The target was a DUF1330 domain-containing protein from a Poribacteria bacterium.

Target sequence: METRHMAAYVVVRLTITDPDGFGGYVAKGVPTVEASAGELVFRGQVVEELEGSSDHPMTAVLRFPDRASALEWYNSADYQEAVALRKAAADSVVLVYED

Starting nanobody, numbered sequentially along the chain: QVQLVESGGGSVQAGGSLRLSCAASGSTLSIGVLGWFRQAPGKEREGVAALDMLRNKTYYADSVKGRFTVSLDNAKNTVYLQMNSLKPEDTALYYCAAGPSMTGDFSDESNYAYWGQGTQVTVSA

Backbone model:
Amino acid sequence: METRHMAAYVVVRLTITDPDGFGGYVAKGVPTVEASAGELVFRGQVVEELEGSSDHPMTAVLRFPDRASALEWYNSADYQEAVALRKAAADSVVLVYED
Amino acid sequence: QVQLVESGGGSVQAGGSLRLSCAASGSTLSIGVLGWFRQAPGKEREGVAALDMLRNKTYYADSVKGRFTVSLDNAKNTVYLQMNSLKPEDTALYYCAAGPSMTGDFSDESNYAYWGQGTQVTVSA
Repeated sequence: METRHMAAYVVVRLTITDPDGFGGYVAKGVPTVEASAGELVFRGQVVEELEGSSDHPMTAVLRFPDRASALEWYNSADYQEAVALRKAAADSVVLVYED
Repeated sequence: QVQLVESGGGSVQAGGSLRLSCAASGSTLSIGVLGWFRQAPGKEREGVAALDMLRNKTYYADSVKGRFTVSLDNAKNTVYLQMNSLKPEDTALYYCAAGPSMTGDFSDESNYAYWGQGTQVTVSA
């Protein structure tokens, strides 16, 4: 019996290269998260490198009910319009994890 | 979409300290800059301090440098303004403001899409 759903976590790690342009990404992309099944777990910057070094100092983590809903958001037309803005203003790694 | 609620205002004698808090709720992922403004009686609203989260940099009006400190508690989505060595000239209604990014000067109100209702600070001689 498979009634347990594996939550999915979209982990965005990025380096902002154009802060002014990144504001445009925020304005367009954040409403798409609110329109999705996703919710913000946290957002922050690296403050201590206890072991190793970070290639991207900023992190946002979004939680979705499952992988399908995370992919639906990421591939949505509205979010994909924001992706061009993000890539123009930041270097990023976007990964989906399951718990 | 973003609600900002200030607290911590009050009356204090000159030389005293107050800490203002601004709790943000709603679409907080949309916030890239947080600022404090004030409006004294008979004067235009002016920028006091700001935190640019995208650049990890703080800004202060010359009149408050060395006396006021802005800080952020990410876990609580709360920005603080620690006000030390208060002067009667600091008497004003203090507003918290938030926006997606800082373009130009930190004191430019167009940077900020969301505003709180304000909290009164009164500094007596």

Every structure and every change in binding described here was computed, not measured.

The first step checked Pro100Asn in silico, and it looked like a wash. In the binder's CDR3, proline had only grazed the target's Gly23. Asparagine also reached Val26 and Ala27 on the same helix, but just as lightly, which apparently added little. The starting design remained the incumbent, the best design so far.

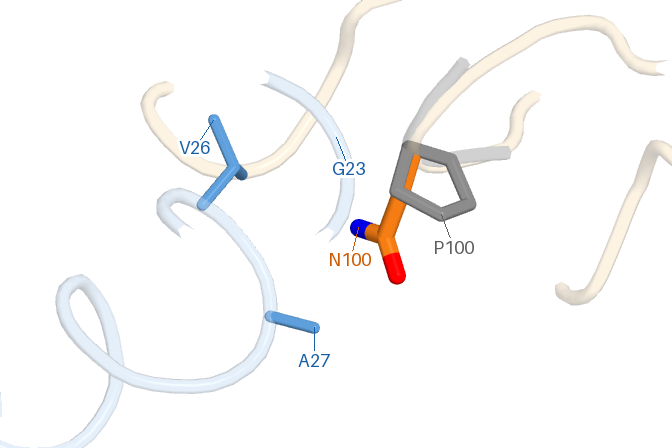
Pro100Asn beside target Gly23, Val26 and Ala27, with the old side chain gray, the new one orange and the target's residues blue. In every panel, a dashed line is a polar contact in that particular model; the description keeps to bonds found in a majority of the models.

For the Arg55Leu variant, predicted affinity relative to the incumbent fell. This CDR2 arginine had rested against the target's Pro19 and formed a salt bridge with Asp20. Leucine offers a hydrophobic surface but no charge, so the lost pairing was a likely cause. The variant could not be placed reliably on the target.

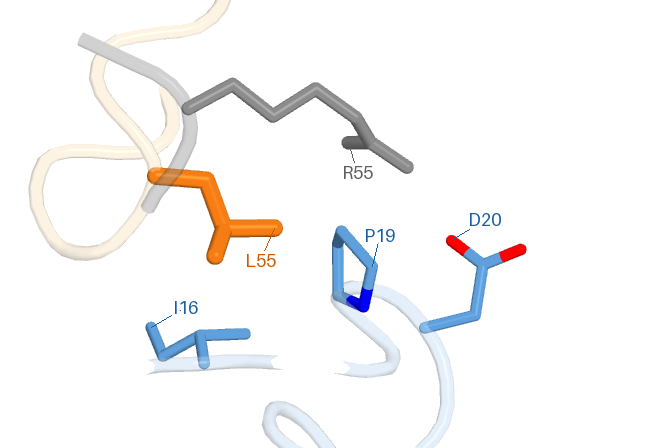
Arg55Leu with target Ile16, Pro19 and Asp20.

With Leu29Glu, predicted binding went down. The CDR1 leucine had lain against the target's Val30, Leu40 and Arg43, while its backbone hydrogen-bonded to Arg43. No dependable pose emerged for glutamate. Burying a carboxylate among hydrophobic side chains means stripping away its water, a cost that a nearby arginine may not repay.

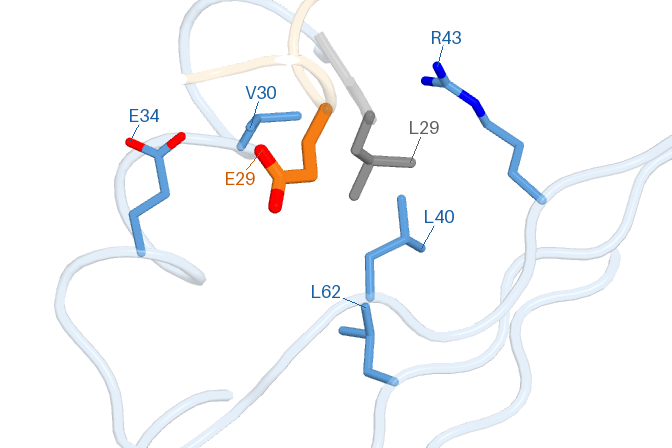
Leu29Glu with target Val30, Leu40 and Arg43.

I'd call Leu29Phe/Ser30Arg/Pro100Ala a predicted loser for binding. It put bulkier side chains at two CDR1 positions that had touched the target's Val30, and trimmed a marginal CDR3 contact. Crowding was plausible, but with three edits and an uncertain pose, none could be singled out.

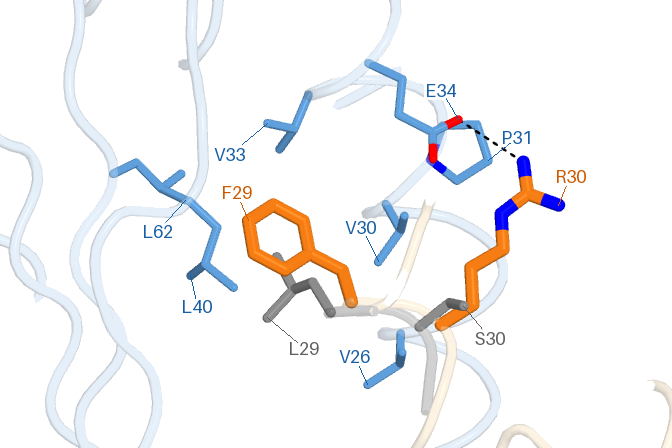
Leu29Phe and Ser30Arg with target Val26, Val30 and Leu40.

Against the target, Ser27Tyr/Met53Gln/Leu54Ile was predicted to perform on par with the incumbent, and it was not kept. In CDR1, tyrosine gave up serine's hydrogen bond to the target's Glu34. In CDR2, Gln53 gained a backbone hydrogen bond to the target's Arg43, and Ile54 stayed against Phe22 while trading Ile16 for Pro19.

Elsewhere, the binder's Thr28 and Ser30 made backbone bonds to the target's Glu34 and Arg43, respectively, and its Ile31 settled against Val26. Binder Leu29, however, lost its backbone bond and its hold on the target's Val30 and Leu40. The gains and losses seemed to cancel.

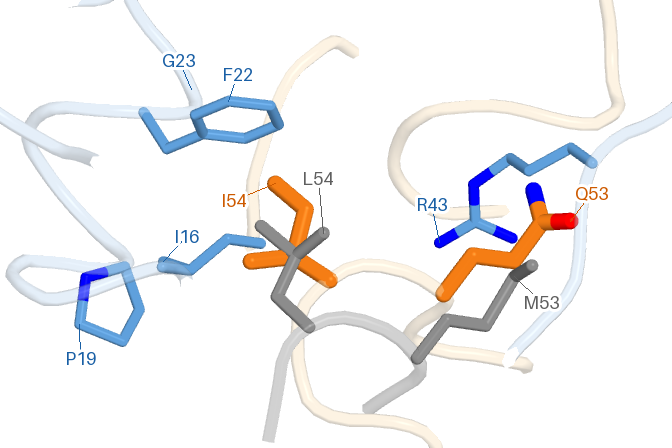
Leu54Ile and Met53Gln with target Ile16, Pro19, Phe22 and Arg43.

Think of Leu29Met/Ser30Gly/Arg55Leu/Asn56Asp as a predicted downgrade to binding. It made CDR1 more flexible beside the target's Val30, added a charge near Gln45 and removed the salt bridge to Asp20. The pose was unresolved. Since Arg55Leu had already hurt alone, this step said little about the other edits.

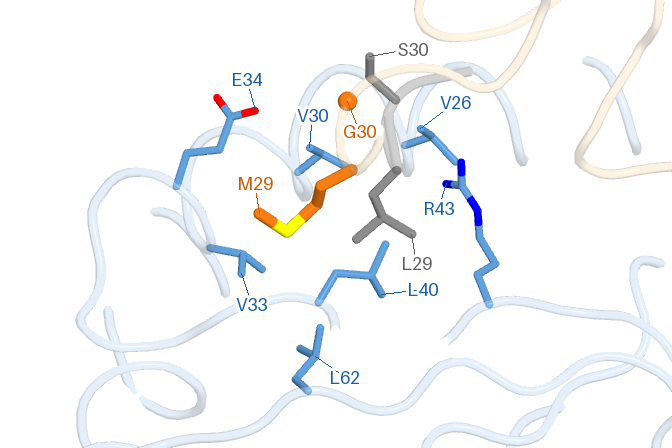
Leu29Met and Ser30Gly with target Val30, Leu40 and Arg43.

Checked in silico, Ser30Val/Leu54Phe/Asn56Leu looked like a downgrade. The original residues had met the target's Val30, its Ile16 and Phe22, and the edge of Gln45, respectively. Every replacement was hydrophobic, yet no convincing complex formed. The branched valine or the aromatic ring may have lacked room, though the contacts could not show this.

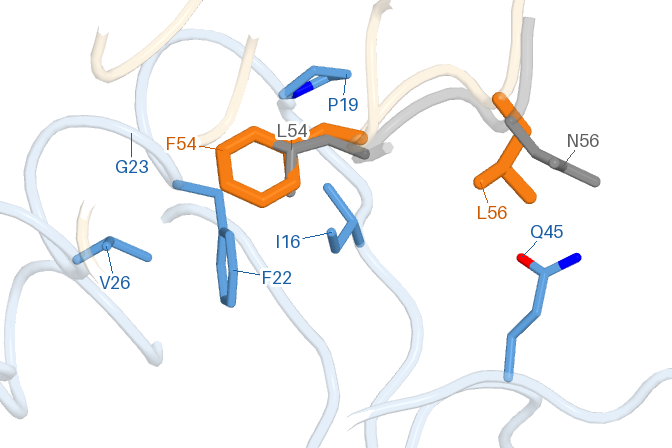
Leu54Phe and Asn56Leu with target Ile16, Phe22 and Gln45.

For the Leu29Ser/Ser30Ala/Met53Phe/Arg55Lys variant, modelled affinity dropped below the incumbent's, and its placement was uncertain. Serine removed most of the side chain that had covered the target's Val30 and Leu40. Lysine kept the charge facing Asp20, but not arginine's reach or hydrogen-bonding geometry. Either could have mattered, as could the edits at binder positions 30 and 53.

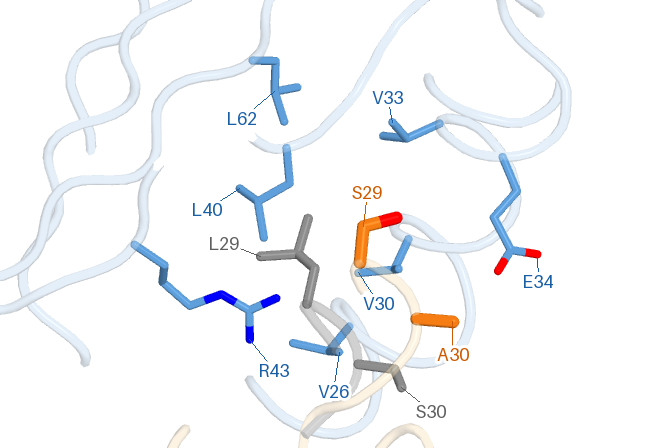
Leu29Ser and Ser30Ala with target Val30, Leu40 and Arg43.

With Gly32Trp/Pro100Asn/Thr103Arg, predicted binding went up, and this design became the incumbent. Gly32 in CDR1 had made no lasting contact. Tryptophan spanned the target's helical Phe22 and Val26 and its strand residues Arg43 and Met58, a largely nonpolar surface well suited to a broad ring. In CDR3, Asn100 leaned on the target's Val26, and Arg103 reached the acidic Asp20, which threonine had not engaged. Binder Met53 also gained packing against the target's Arg43, while Leu29 lost it.

Tryptophan was an attractive explanation, especially as Pro100Asn alone had been neutral, but this step did not separate it from its partners.

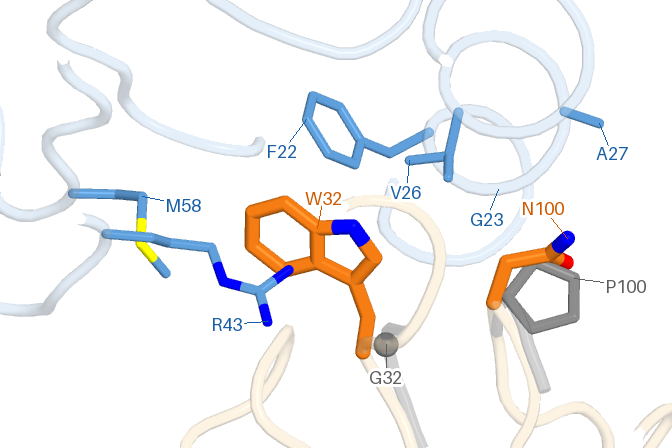
Gly32Trp and Pro100Asn with target Phe22, Val26, Arg43 and Met58.

I'd call Leu29His/Ser30Thr/Ile31Val a heavy loser for predicted binding. This stretch of CDR1 had covered the target's Val30 and Leu40 and offered backbone hydrogen bonds to Arg43. A polar histidine probably suited that patch poorly, and the neighboring edits may have shifted the backbone, but there was no trustworthy pose to inspect.

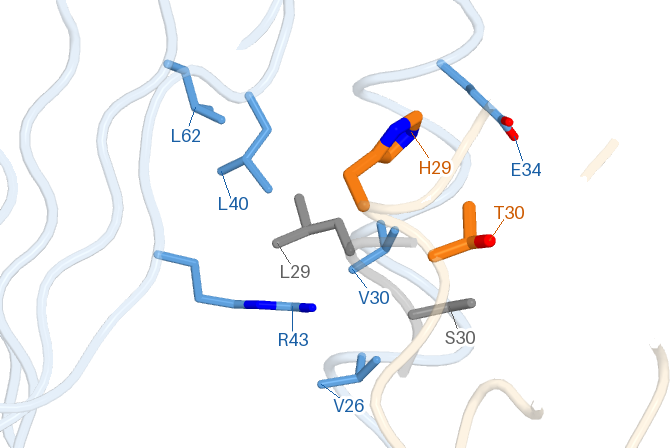
Leu29His and Ser30Thr with target Val26, Val30, Leu40 and Arg43.

Against the target, Ser27Gly/Trp32Ser/Leu54Trp was predicted to perform far worse than the incumbent, with no settled pose. Glycine removed the hydroxyl that had bonded to the target's Glu34, and serine could not fill the space between Phe22 and Met58. A new tryptophan at binder position 54, where leucine had met the target's Pro19 and Phe22, did not compensate and may have crowded the site.

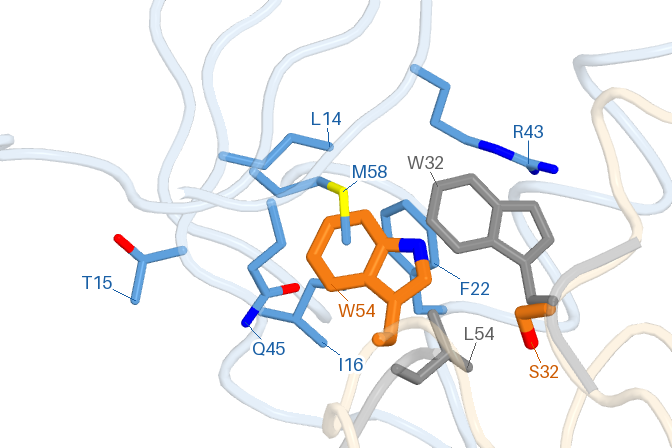
Leu54Trp and Trp32Ser, overlaid on the earlier design's pose, with target Ile16, Phe22, Arg43 and Met58.

Think of Ser30Pro as a computed downgrade to binding. Serine had by now only skimmed the target's Val26 and Val30. Proline pressed more closely on Val30, and the binder's Leu29 additionally reached the target's Val33, so the contacts did not explain the loss. Proline's rigid ring and missing amide hydrogen may have strained CDR1.

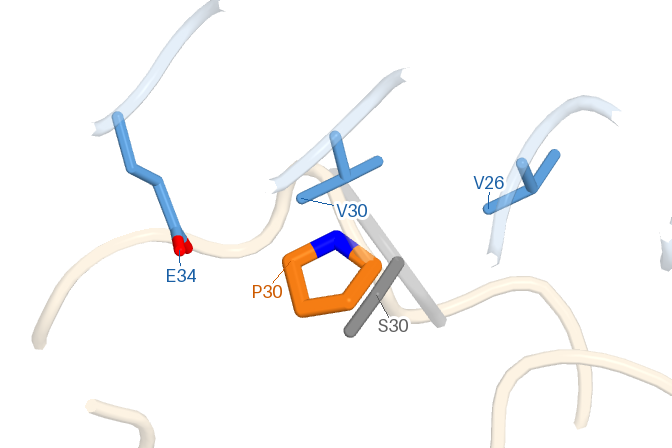
Ser30Pro with target Val26, Val30 and Glu34.

Checked in silico, Thr28Ile looked like an upgrade, and it was carried forward. Threonine had engaged the target through a backbone hydrogen bond to Arg43, whereas isoleucine laid its side chain against Leu40. Replacing a hydroxyl with hydrocarbon kept the branched shape and probably improved coverage of this nonpolar patch. The gain came even though the binder's Leu29 lost its backbone bond to the target's Arg43.

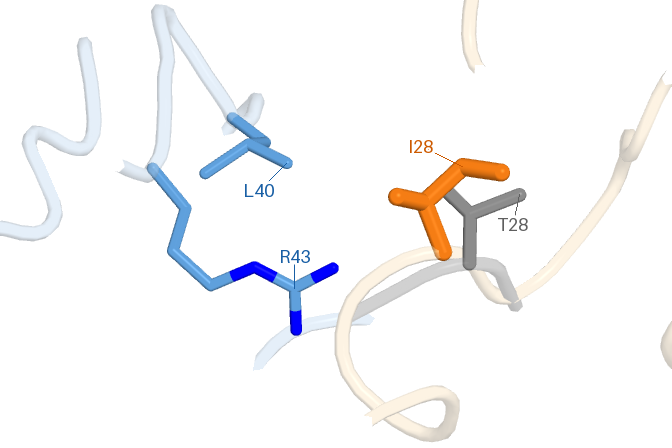
Thr28Ile with target Leu40 and Arg43.

For the Leu29Pro/Arg55Tyr/Ser101Asp variant, predicted affinity fell steeply, and no reliable pose was found. Proline replaced the leucine covering the target's Val30 and Leu40, and tyrosine could not form the salt bridge to Asp20. In CDR3, aspartate brought a negative charge where serine had brushed the target's Pro19, Asp20 and Gly23, so repulsion may have compounded the damage.

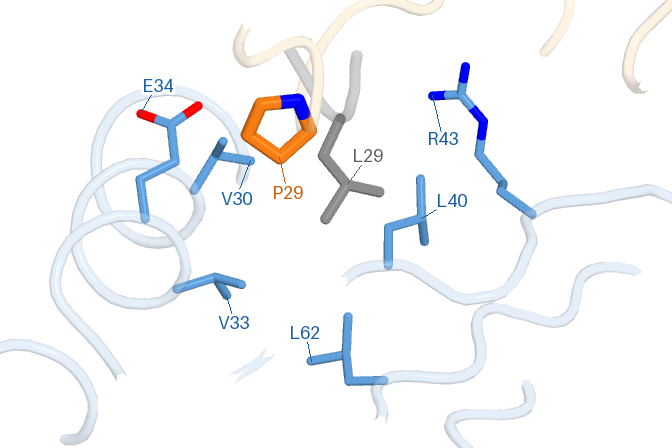
Leu29Pro, overlaid on the earlier design's pose, with target Val30, Leu40 and Arg43.

With Ser30Ala/Leu54Ala/Asn56Asp/Ser101Gly, predicted binding rose, giving a new incumbent. Ala30 kept serine's light touch on the target's Val26 and Val30, and Asp56 lay against Gln45 as asparagine had. Ala54 gave up leucine's packing on the target's Pro19 and Phe22, only grazing Ile16 and Pro19, while Gly101 merely skimmed Gly23. The binder's Asn100 gained contact with the target's Ala27.

Smaller side chains may have let the loops seat more comfortably, but the contacts hardly accounted for the improvement, and no single edit could be credited.

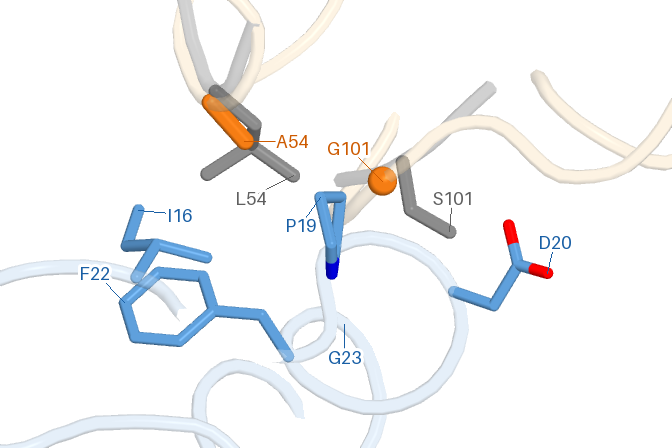
Leu54Ala and Ser101Gly with target Ile16, Pro19, Phe22 and Gly23.

I'd call Ser27Ala/Ile31Glu/Arg55Lys a major loser for modelled binding. The binder's Ser27 was by then scarcely touching the target's Glu34, so the other edits were likelier causes. Glutamate introduced a charge where isoleucine's backbone had bonded to the target's Arg43, and lysine altered the side chain paired with Asp20. An uncertain pose left their shares unknown.

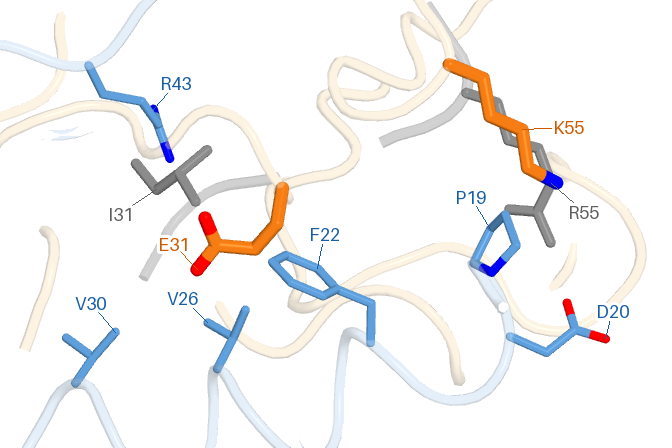
Ile31Glu and Arg55Lys, overlaid on the earlier design's pose, with target Pro19, Asp20, Val26 and Arg43.

Against the target, Trp32Ser/Ala54Leu/Asp56Asn was predicted to perform far worse than the incumbent and could not be placed with confidence. The two CDR2 edits restored residues, near the target's Pro19 and Gln45, that earlier incumbents had tolerated. That pointed, without proof, to the loss of tryptophan's packing across the target's Phe22, Val26, Arg43 and Met58.

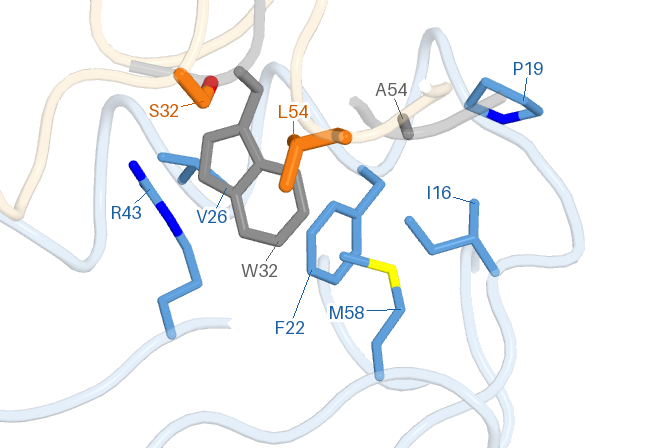
Trp32Ser and Ala54Leu with target Pro19, Phe22, Val26, Arg43 and Met58.

Think of Arg55Thr as a large predicted downgrade to binding. Threonine still sat against the target's Pro19, but the salt bridge to Asp20 was gone. The binder's Met53 gained a backbone bond to the target's Gln45, while its Asn100 lost touch with Ala27. Together with Arg55Leu, this single edit suggested that packing alone could not replace the charge pair.

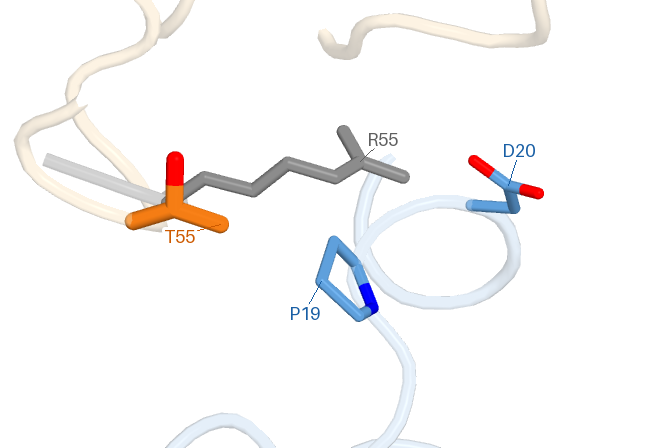
Arg55Thr with target Pro19 and Asp20.

Checked in silico, Leu29Pro/Arg55Lys/Asn100Asp/Gly101Ser looked like a severe downgrade, and the binder shifted on the target. Pro29 left the target's Val30 for Leu40, Val41 and Phe42, with a backbone bond to Arg43. Lys55 lay against the target's Gly23 instead of pairing with Asp20. Asp100 left asparagine's place along the helix and came near the target's Glu34, a like charge.

Binder Ser101 and Ala54 picked up the target's Ala27 and Val26, respectively, but binder Ile28 lost Leu40 and Arg43, and Trp32 lost Met58. The new contacts apparently could not offset the disrupted ones.

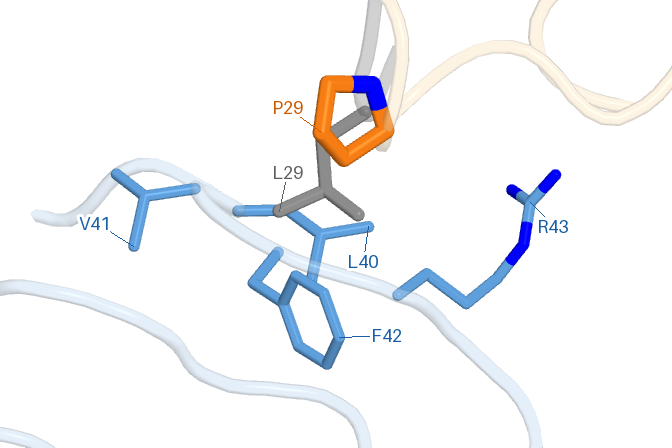
Leu29Pro, with the old binder overlaid on the new pose, beside target Leu40, Val41, Phe42 and Arg43.

The best design overall therefore carried Thr28Ile/Ser30Ala/Gly32Trp/Leu54Ala/Asn56Asp/Pro100Asn/Ser101Gly/Thr103Arg. It was predicted to bind far better than the start, with a confidently modelled interface.

Final sequence: QVQLVESGGGSVQAGGSLRLSCAASGSILAIWVLGWFRQAPGKEREGVAALDMARDKTYYADSVKGRFTVSLDNAKNTVYLQMNSLKPEDTALYYCAAGNGMRGDFSDESNYAYWGQGTQVTVSA

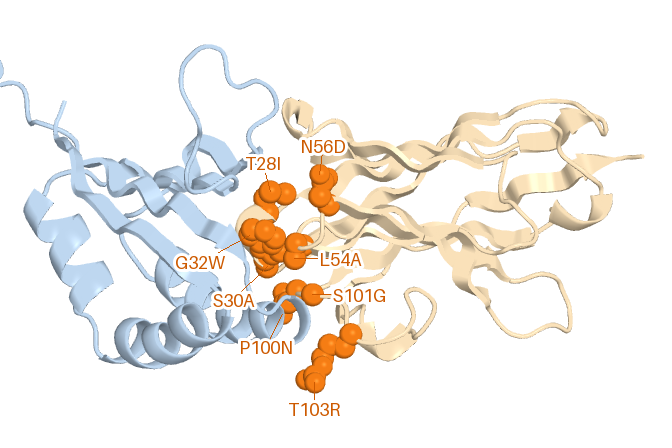
The whole final complex, with the target pale blue, the binder pale orange and side chains that differ from the start as orange spheres.

The predictions favored a binder that covered the nonpolar surface between the target's helical face and its strands. That meant a large aromatic at binder position 32, where tryptophan spanned the target's Phe22, Val26, Arg43 and Met58. It also meant aliphatic residues at 28 and 29, with isoleucine against the target's Leu40 and leucine against both Val30 and Leu40. Around the target's Arg43, the binder's Ile28 and Ile31 supplied backbone hydrogen bonds, Met53 packed alongside, and framework Asn74 bonded to the target backbone.

At the target's Pro19 and Asp20, the predictions favored arginine at binder position 55, with Arg103 also touching Asp20. Every variant that replaced Arg55 fared worse, including those with lysine, although lysine was never tried alone. Binder Asn100 lay along the target's Gly23, Val26 and Ala27, and Asp56 against Gln45. Small residues at binder positions 30, 54 and 101 were favored as part of a combined change.

The clearest things to avoid were a negative charge at binder position 29, proline at 30 and an uncharged residue at 55. Evidence from combined edits also argued against shrinking Trp32, placing aromatics at 54, and adding acidic side chains near the target's Asp20 or Glu34.